# Substitutions in a nanobody against an ACT domain-containing protein

The target is an ACT domain-containing protein, and the sequence used here may be a single domain of it.

Target sequence: MSAEDGKRRLFLLRAPDEPDALPRVLNVVALLQARIRRIEAEPVGDGLSIRLEIEDAGEDKAEALARRLEASPFVRRLAFGWQGGLSPAN

The site spans a face of β-strands and a neighbouring helix, where hydrophobic side chains lie among arginines and glutamates. The binder is a nanobody (VHH), numbered sequentially along its chain instead of by an antibody scheme.

Starting design: QVQLQESGGGLVQPGGSLRLSCAASGFKLSDYALSWVRQAPGEGREWVSTILEDEFNPYYADSVKGRFTIARDNVKNTLYLLMDSLKSDDTAVYYCARHRGFPEKQYYWGQGTQVTVSS

Structure prediction before any mutation:
Amino acid sequence: MSAEDGKRRLFLLRAPDEPDALPRVLNVVALLQARIRRIEAEPVGDGLSIRLEIEDAGEDKAEALARRLEASPFVRRLAFGWQGGLSPAN
Amino acid sequence: QVQLQESGGGLVQPGGSLRLSCAASGFKLSDYALSWVRQAPGEGREWVSTILEDEFNPYYADSVKGRFTIARDNVKNTLYLLMDSLKSDDTAVYYCARHRGFPEKQYYWGQGTQVTVSS
């Protein structure tokens, strides 16, 4: 129970509503060898709303994934954090 | 200087409602993704809801979906969380947060507002 409460990283993003948008997001996840624990996608406006949860493997990996997604031309918006919450700013 | 200040918490009975506010200064809310996060005593922080810059279709944690509504007023530079059908499990300190952009590594947090759901 407590291990299942645990350590996922949450990525919330918008992409174009096109057939290859979700595969392109998933390709970035695969290139960083991030293990997917949950993914949801649905149309929103003229785009695609994606909720992605991956197994936590440390801050550096999560930041690398976020950077790659944010730099991708098929990602319009991105926010990310822990499934259980966000760490406070210093 | 970036600052966030939550308000609107209080004591409420199960099934009740509250509206939380988060006043922002030092930045425009419309430029950032914004979230509500909560922390119950002795527990880690739990993500509640996120609204992106485009304001369409916010995201909600499963535990609050259908009961809570996140909203943003860009004129007042204020983020809201409308909470309905409150349960004892919703008891927590609620924080609003501005998400970091790249290359920025910091999230900005308010000091929190206490919500207590008790009969």

At the outset, the binder's CDR2 loop lies against target L12, R14, V44 and R77, while CDR3 reaches target A79, F80 and the helix. All structures and binding outcomes here are computer predictions, and none is measured. Each trial is compared with the working design, the best one up to that point.

## Trial 1: Y59Q and R100G

With Y59Q in CDR2 and R100G in CDR3, the modelled interaction gets weaker. Binder Y59 rests against target L12, R14 and R51 and hydrogen-bonds to R14, S49 and the L13 backbone. Glutamine keeps only the L12 packing and forms a hydrogen bond to target R51. Position 100 has no steady contact before or after, so the lost ring is the likelier cause. Neither substitution is kept.

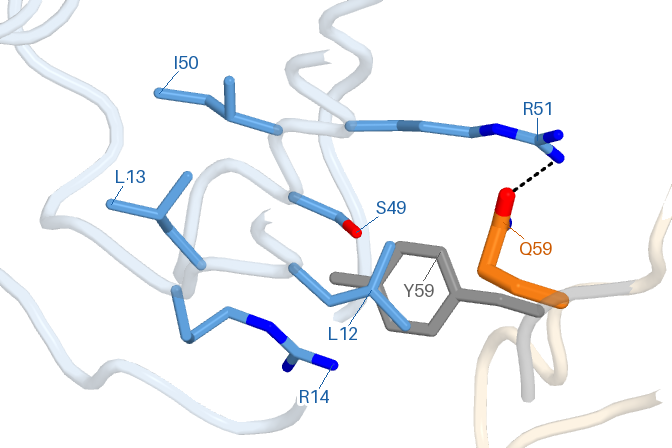
Y59Q, with the old side chain in gray, the new one in orange, and target residues including L12, R14, S49 and R51 in blue. Dashes in these pictures mark polar contacts in a single prediction; the text goes by what most predictions agree on, which may be fewer bonds.

## Trial 2: D54L and N57D

The CDR2 pair D54L and N57D gives a predicted loss. Binder D54 forms a salt bridge with target R14 and leans on R77, whereas leucine only grazes R77. Binder D57 still touches target V44 but lacks the backbone hydrogen bond to R14. Removing an acid from between two arginines plausibly explains the result, and the starting design stays.

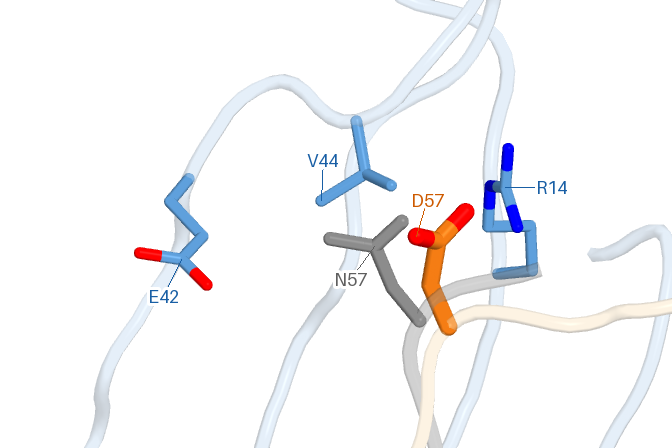
N57D beside target R14, E42 and V44.

## Trial 3: F56R and Y59R

F56R and Y59R, both in CDR2, make the modelled interaction much weaker. The original rings cover target V44, L12, R14 and R51. The variant cannot be placed reliably, so its contacts are unknown, but two added positive charges probably suit this arginine-rich face poorly. Both are discarded.

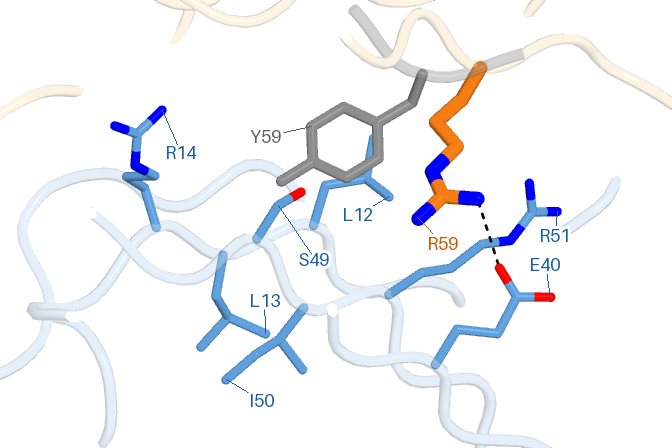
Y59R with target L12, R14, E40, S49 and R51.

## Trial 4: L52M, H99Q, K105L and Y107F

L52M in CDR2, together with H99Q, K105L and Y107F in CDR3, brings a predicted gain. Binder L52 contacts only target R14, while the longer, flexible methionine also reaches L12, R77 and A79. Binder Q99 keeps histidine's packing against target F80 and adds a hydrogen bond to its backbone.

Where binder K105 only brushes target E63, leucine settles against A62, E63 and F80. Binder F107 trades tyrosine's hydrogen bond to the target F80 backbone for packing against F80 and W82. Broader nonpolar contact is a reasonable explanation, though no single substitution can be credited. All four enter the working design.

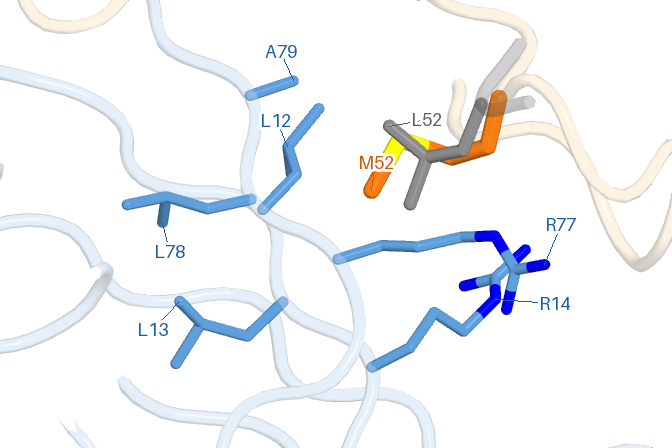
L52M among target L12, R14, R77 and A79.

## Trial 5: M52W and L105V

A large predicted loss follows M52W and L105V. Tryptophan retains target R14, R77 and A79 but misses L12, and the shorter valine no longer reaches target A62. A rigid ring may fit the strands less well than methionine, although these modest contact changes do not fully explain so large a drop. The working design is unchanged.

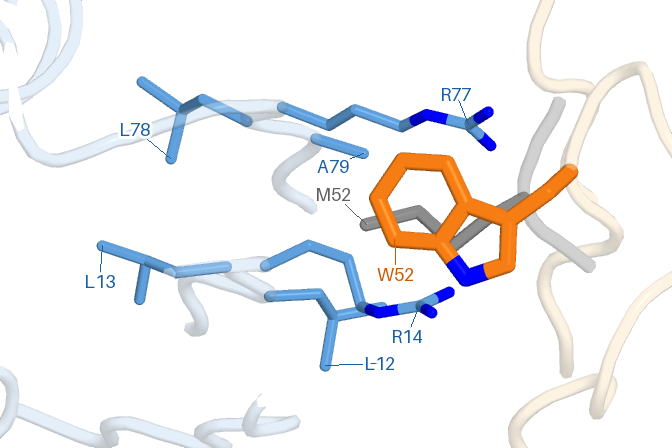
M52W with target L12, R14, R77 and A79.

## Trial 6: Y59I, R100S, E104D and Y108W

Combining Y59I with the CDR3 substitutions R100S, E104D and Y108W leaves the modelled interaction about level. The pose shifts, and isoleucine lies against target L10, L12 and R51 without tyrosine's hydrogen bonds. Binder S100 loses arginine's bond to the target N90 backbone, and binder D104 and W108 make no lasting contact. Hydrophobic packing may offset the missing bonds. The set is not carried forward.

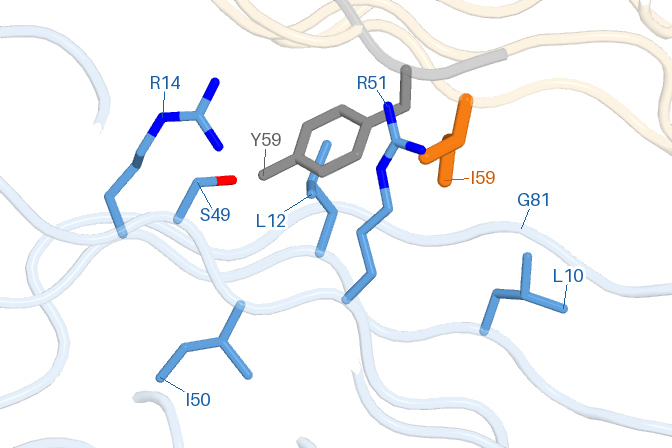
Y59I near target L10, L12, R14 and R51.

## Trial 7: D54Q and F102E

The modelled interaction weakens with D54Q in CDR2 and F102E in CDR3. Binder D54 forms salt bridges with target R14 and R77, and glutamine holds neither. Binder F102 sits against target E70, L78 and F80, while glutamate brings a negative charge close to E70. Either lost attraction or new repulsion could be responsible, and both substitutions are dropped.

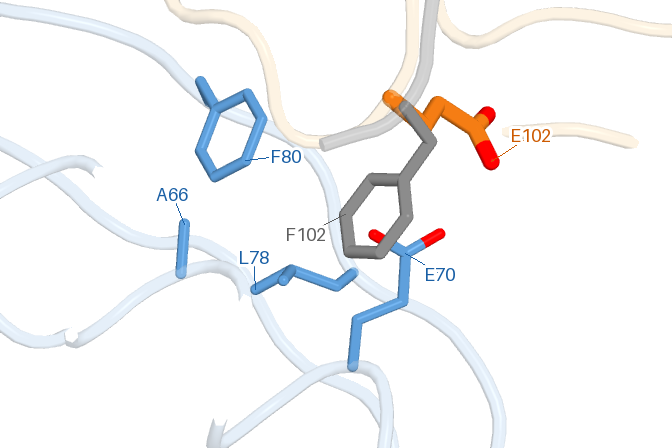
F102E beside target A66, E70, L78 and F80.

## Trial 8: T50V and E53D

T50V and E53D, both in CDR2, make the modelled interaction stronger. Binder E53 hardly meets target R77, but the shorter aspartate forms a salt bridge with it. Valine replaces threonine's packing against target L12 with light contact across L12, A79 and F80. In the binder framework, W47 exchanges target R51 for W82. The salt bridge is a plausible contributor, though it is not tested alone. Both substitutions join the working design.

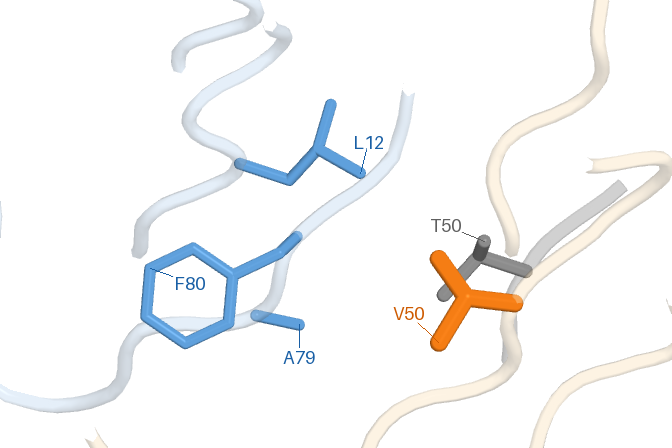
T50V facing target L12, A79 and F80.

## Trial 9: V50G and N57E

V50G and N57E in CDR2 produce a large predicted loss. Glycine gives up valine's light contacts and may leave a gap or loosen the backbone. Binder E57 keeps the backbone hydrogen bond to target R14 and touches V44, but its charge lands near target E42, which probably repels it. Neither is retained.

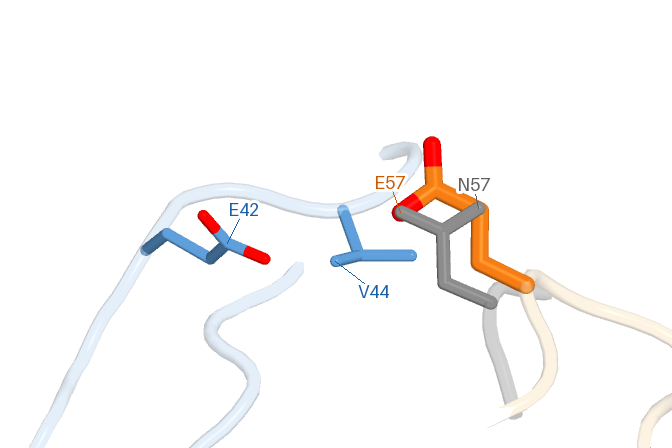
N57E next to target E42 and V44.

## Trial 10: A33V and F56E

With A33V in CDR1 and F56E in CDR2, the modelled interaction gets far weaker. Valine makes fuller contact with target A79 than alanine does. Glutamate gains a backbone hydrogen bond to target R14 but loses the ring's packing against V44 and G45, and binder Y59 loses its bonds to target R14 and S49. Uncovering that nonpolar patch seems the likelier cause. The pair is set aside.

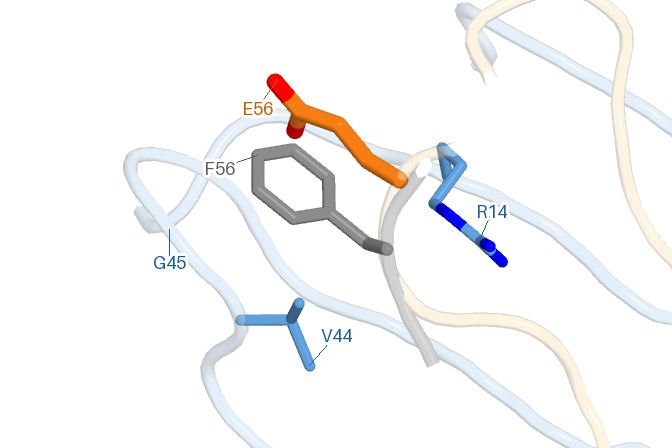
F56E with target R14, V44 and G45.

## Trial 11: A33P and E104P

Two prolines, A33P in CDR1 and E104P in CDR3, yield a predicted gain. Binder P33 rests on target A79, which alanine only skims. Binder E104 has no steady partner, whereas proline fits against target A66, R67, E70 and F80, and binder R100 gains a salt bridge with target E70.

The prolines may stiffen their loops as well as add packing, and removing an acid near the helix's glutamates may help too. Their separate shares are unknown, and both pass into the working design.

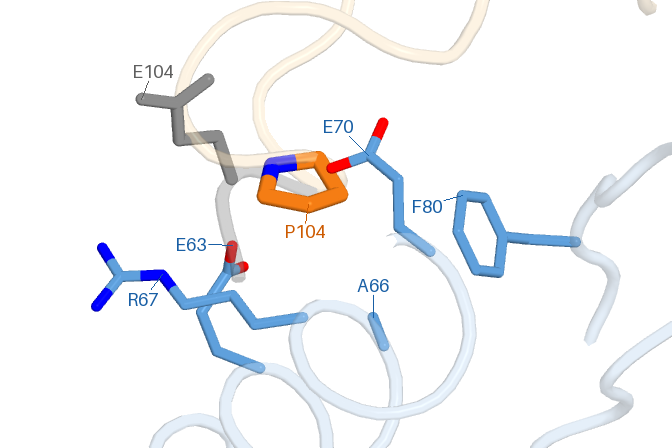
E104P, with the old binder laid onto the new pose, beside target E63, A66, R67, E70 and F80.

## Trial 12: D53E, N57V, P103S and Q106N

D53E, N57V, P103S and Q106N bring no clear predicted change. Binder E53 touches target R77 without aspartate's salt bridge, and binder S103 and N106 keep only faint contact with target E63 and N90, respectively. Binder V57 gains a backbone hydrogen bond to target R14, which, with added packing elsewhere, may compensate. The salt bridge at position 53 thus appears dispensable in this combination. The working design stands.

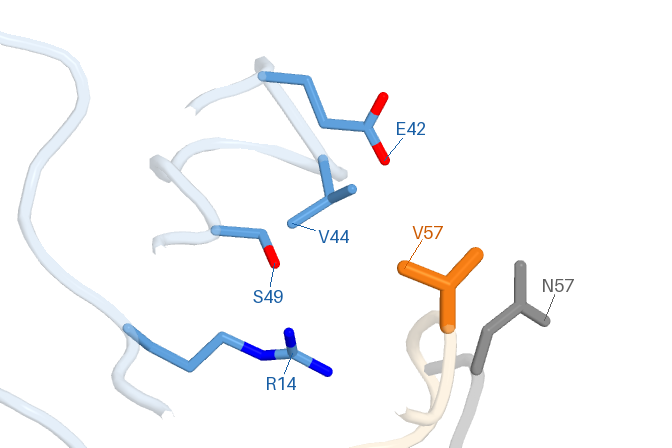
N57V among target R14, E42, V44 and S49.

## Trial 13: F56Y and Q106S

The modelled interaction holds steady with F56Y and Q106S. Tyrosine covers target V44 and G45 just as phenylalanine does, suggesting that the ring is what counts. Serine loses glutamine's hydrogen bond to the target N90 backbone and only grazes A89, with no evident net cost. Neither substitution is adopted.

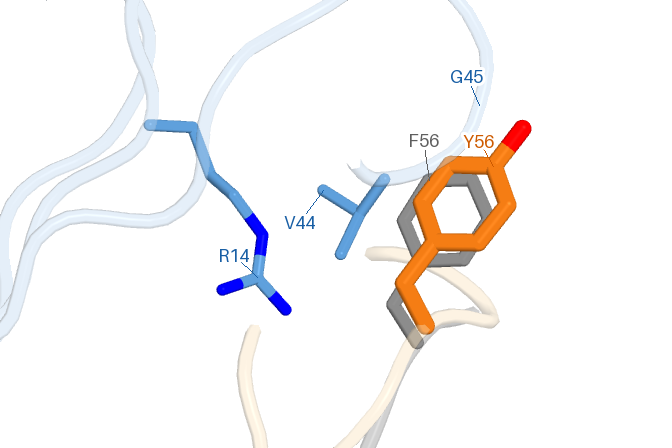
F56Y near target R14, V44 and G45.

## Trial 14: M52Q and F56V

M52Q and F56V lead to a predicted loss. Methionine spans target L12, R14, R77, L78 and A79, while glutamine packs only against R77 and hydrogen-bonds to the L12 backbone. Valine contacts target R14 and V44 but leaves G45. Binder R100 also loses its salt bridge with target E70. The new polar bonds probably do not repay the reduced packing, and the pair is dropped.

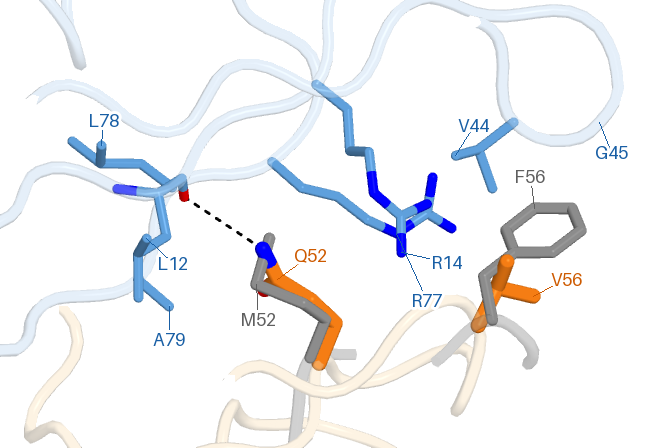
M52Q and F56V with target L12, R14, V44, G45, R77 and A79.

## Trial 15: V50L and D54Y

After V50L and D54Y, the modelled interaction is much weaker. Leucine meets target L12 and A79 more fully than valine, but tyrosine forfeits the salt bridge to target R14 and finds no steady replacement. Binder M52 also loses target R14, and binder F56 loses target V44. The missing acid is a likely cause, though leucine's bulk could also displace neighbours. Neither is kept.

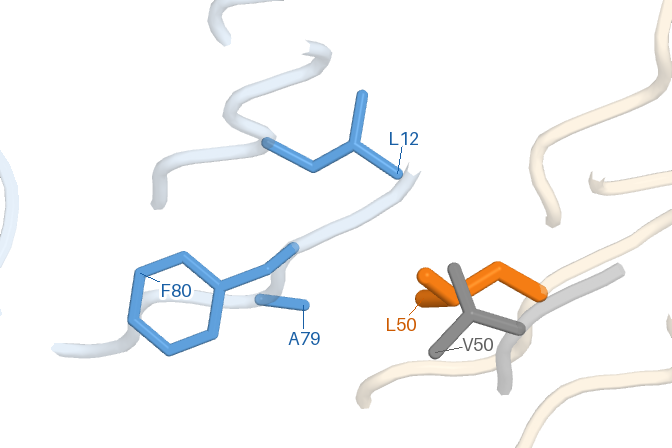
V50L facing target L12, A79 and F80.

## Trial 16: Y59M and F107W

Y59M and F107W amount to neither a predicted gain nor a loss. In a shifted pose, methionine lies on target L10, L12 and R51, much as isoleucine does in trial 6. Tryptophan contacts target F80 and W82, like the phenylalanine it replaces. Binder position 59 seems able to do without hydrogen bonds if it stays hydrophobic. The working design remains as it is.

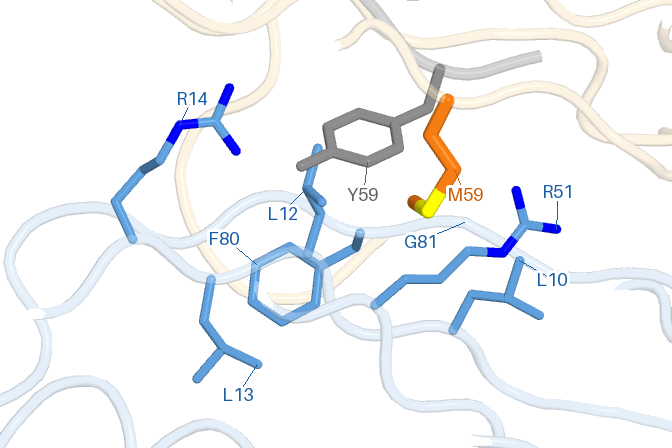
Y59M among target L10, L12, R14 and R51.

## Trial 17: P33Y and D54Y

Introducing P33Y and D54Y causes a large predicted loss. The original residues supply packing against target A79 and the salt bridge to target R14. No dependable pose emerges for the variant, so crowding at binder position 33 and the missing charge at 54 are only possible explanations. Both substitutions are discarded.

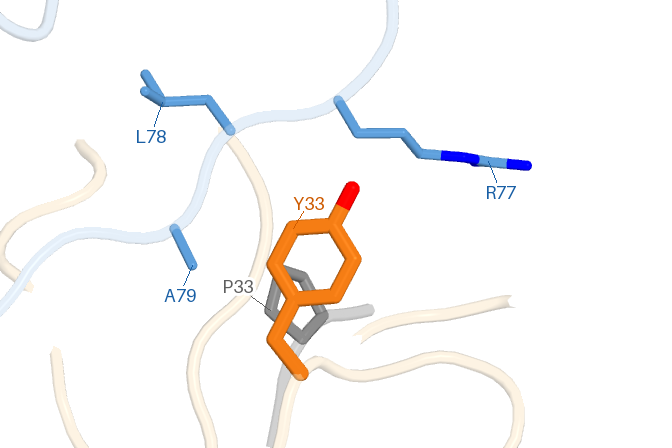
P33Y beside target R77, L78 and A79.

## Trial 18: M52R and L105N

M52R and L105N weaken the modelled interaction sharply. In the working design, M52 lies between target R14 and R77, and L105 covers target A62, E63, A66 and F80. The variant's placement is too uncertain to read contacts from. A positive charge between arginines and a polar amide on a largely nonpolar patch would both be expected to fit badly. Neither goes forward.

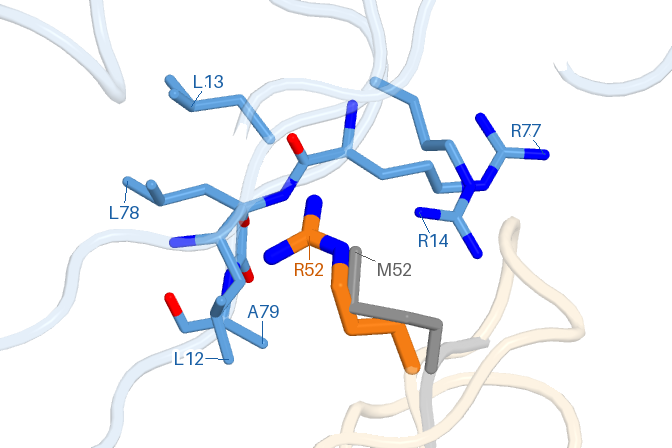
M52R, with the variant laid onto the earlier design's pose, among target L12, R14, R77 and A79.

## Trial 19: F56Y and N57D

With F56Y and N57D, the modelled interaction is essentially unchanged. Tyrosine again covers target V44 and G45, and binder D57 makes a backbone hydrogen bond to target R14, which asparagine only brushes. Tolerance of N57D here points to D54L as the likelier cause in trial 2, although the surrounding sequence differs. The pair is not adopted.

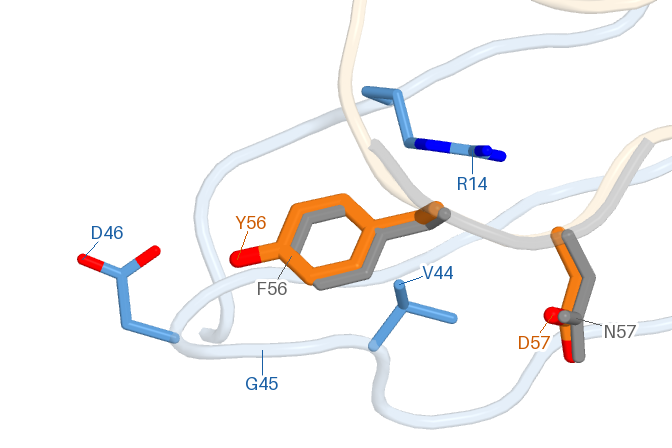
F56Y and N57D with target R14, V44, G45 and D46.

## The final design and what the target favors

The best design is the working design from trial 11, carrying A33P, T50V, L52M, E53D, H99Q, E104P, K105L and Y107F. Its modelled interaction is far stronger than the starting design's, and its interface is predicted with confidence.

Final design: QVQLQESGGGLVQPGGSLRLSCAASGFKLSDYPLSWVRQAPGEGREWVSVIMDDEFNPYYADSVKGRFTIARDNVKNTLYLLMDSLKSDDTAVYYCARQRGFPPLQFYWGQGTQVTVSS

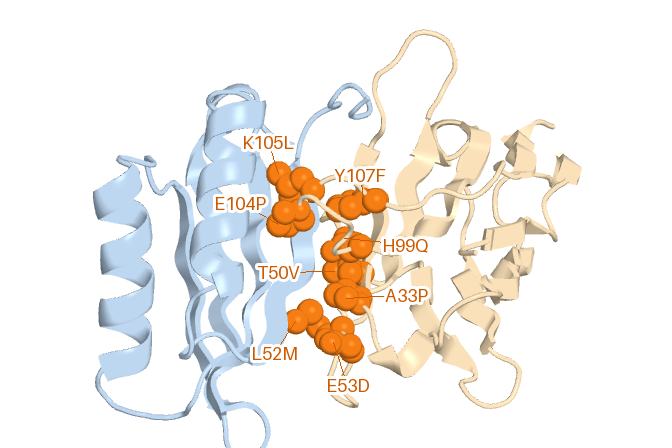
The whole final complex, with the target in pale blue, the binder in pale orange and side chains that differ from the start as orange spheres.

On the strand face, the predictions favor hydrophobic packing flanked by acids. Flexible M52 of the binder spreads from target L12 to A79, while binder D54 and D53 pair with target R14 and R77. Every trial replacing D54 gives a predicted loss, though always alongside another substitution. Binder position 56 does best with an aromatic ring over target V44 and G45, and position 59 accepts tyrosine, isoleucine or methionine over target L12. Compact proline and valine suit binder positions 33 and 50.

Around target F80 and the helix, the predictions favor nonpolar CDR3 residues: proline at 104, leucine at 105 and an aromatic ring at 107. Binder Q99 adds a hydrogen bond to the target F80 backbone, and binder R100 a salt bridge with target E70. Framework V37, R45 and W47 complete the interface around target W82.

The predictions disfavor arginine at binder positions 52, 56 and 59, and glutamate at 56, at 57 near target E42, or at 102 near target E70. They also count against glycine at 50, large rings at 33 or 52, and smaller or polar replacements for L105. Because every trial combines substitutions, these preferences remain inferences from the predicted contacts and outcomes.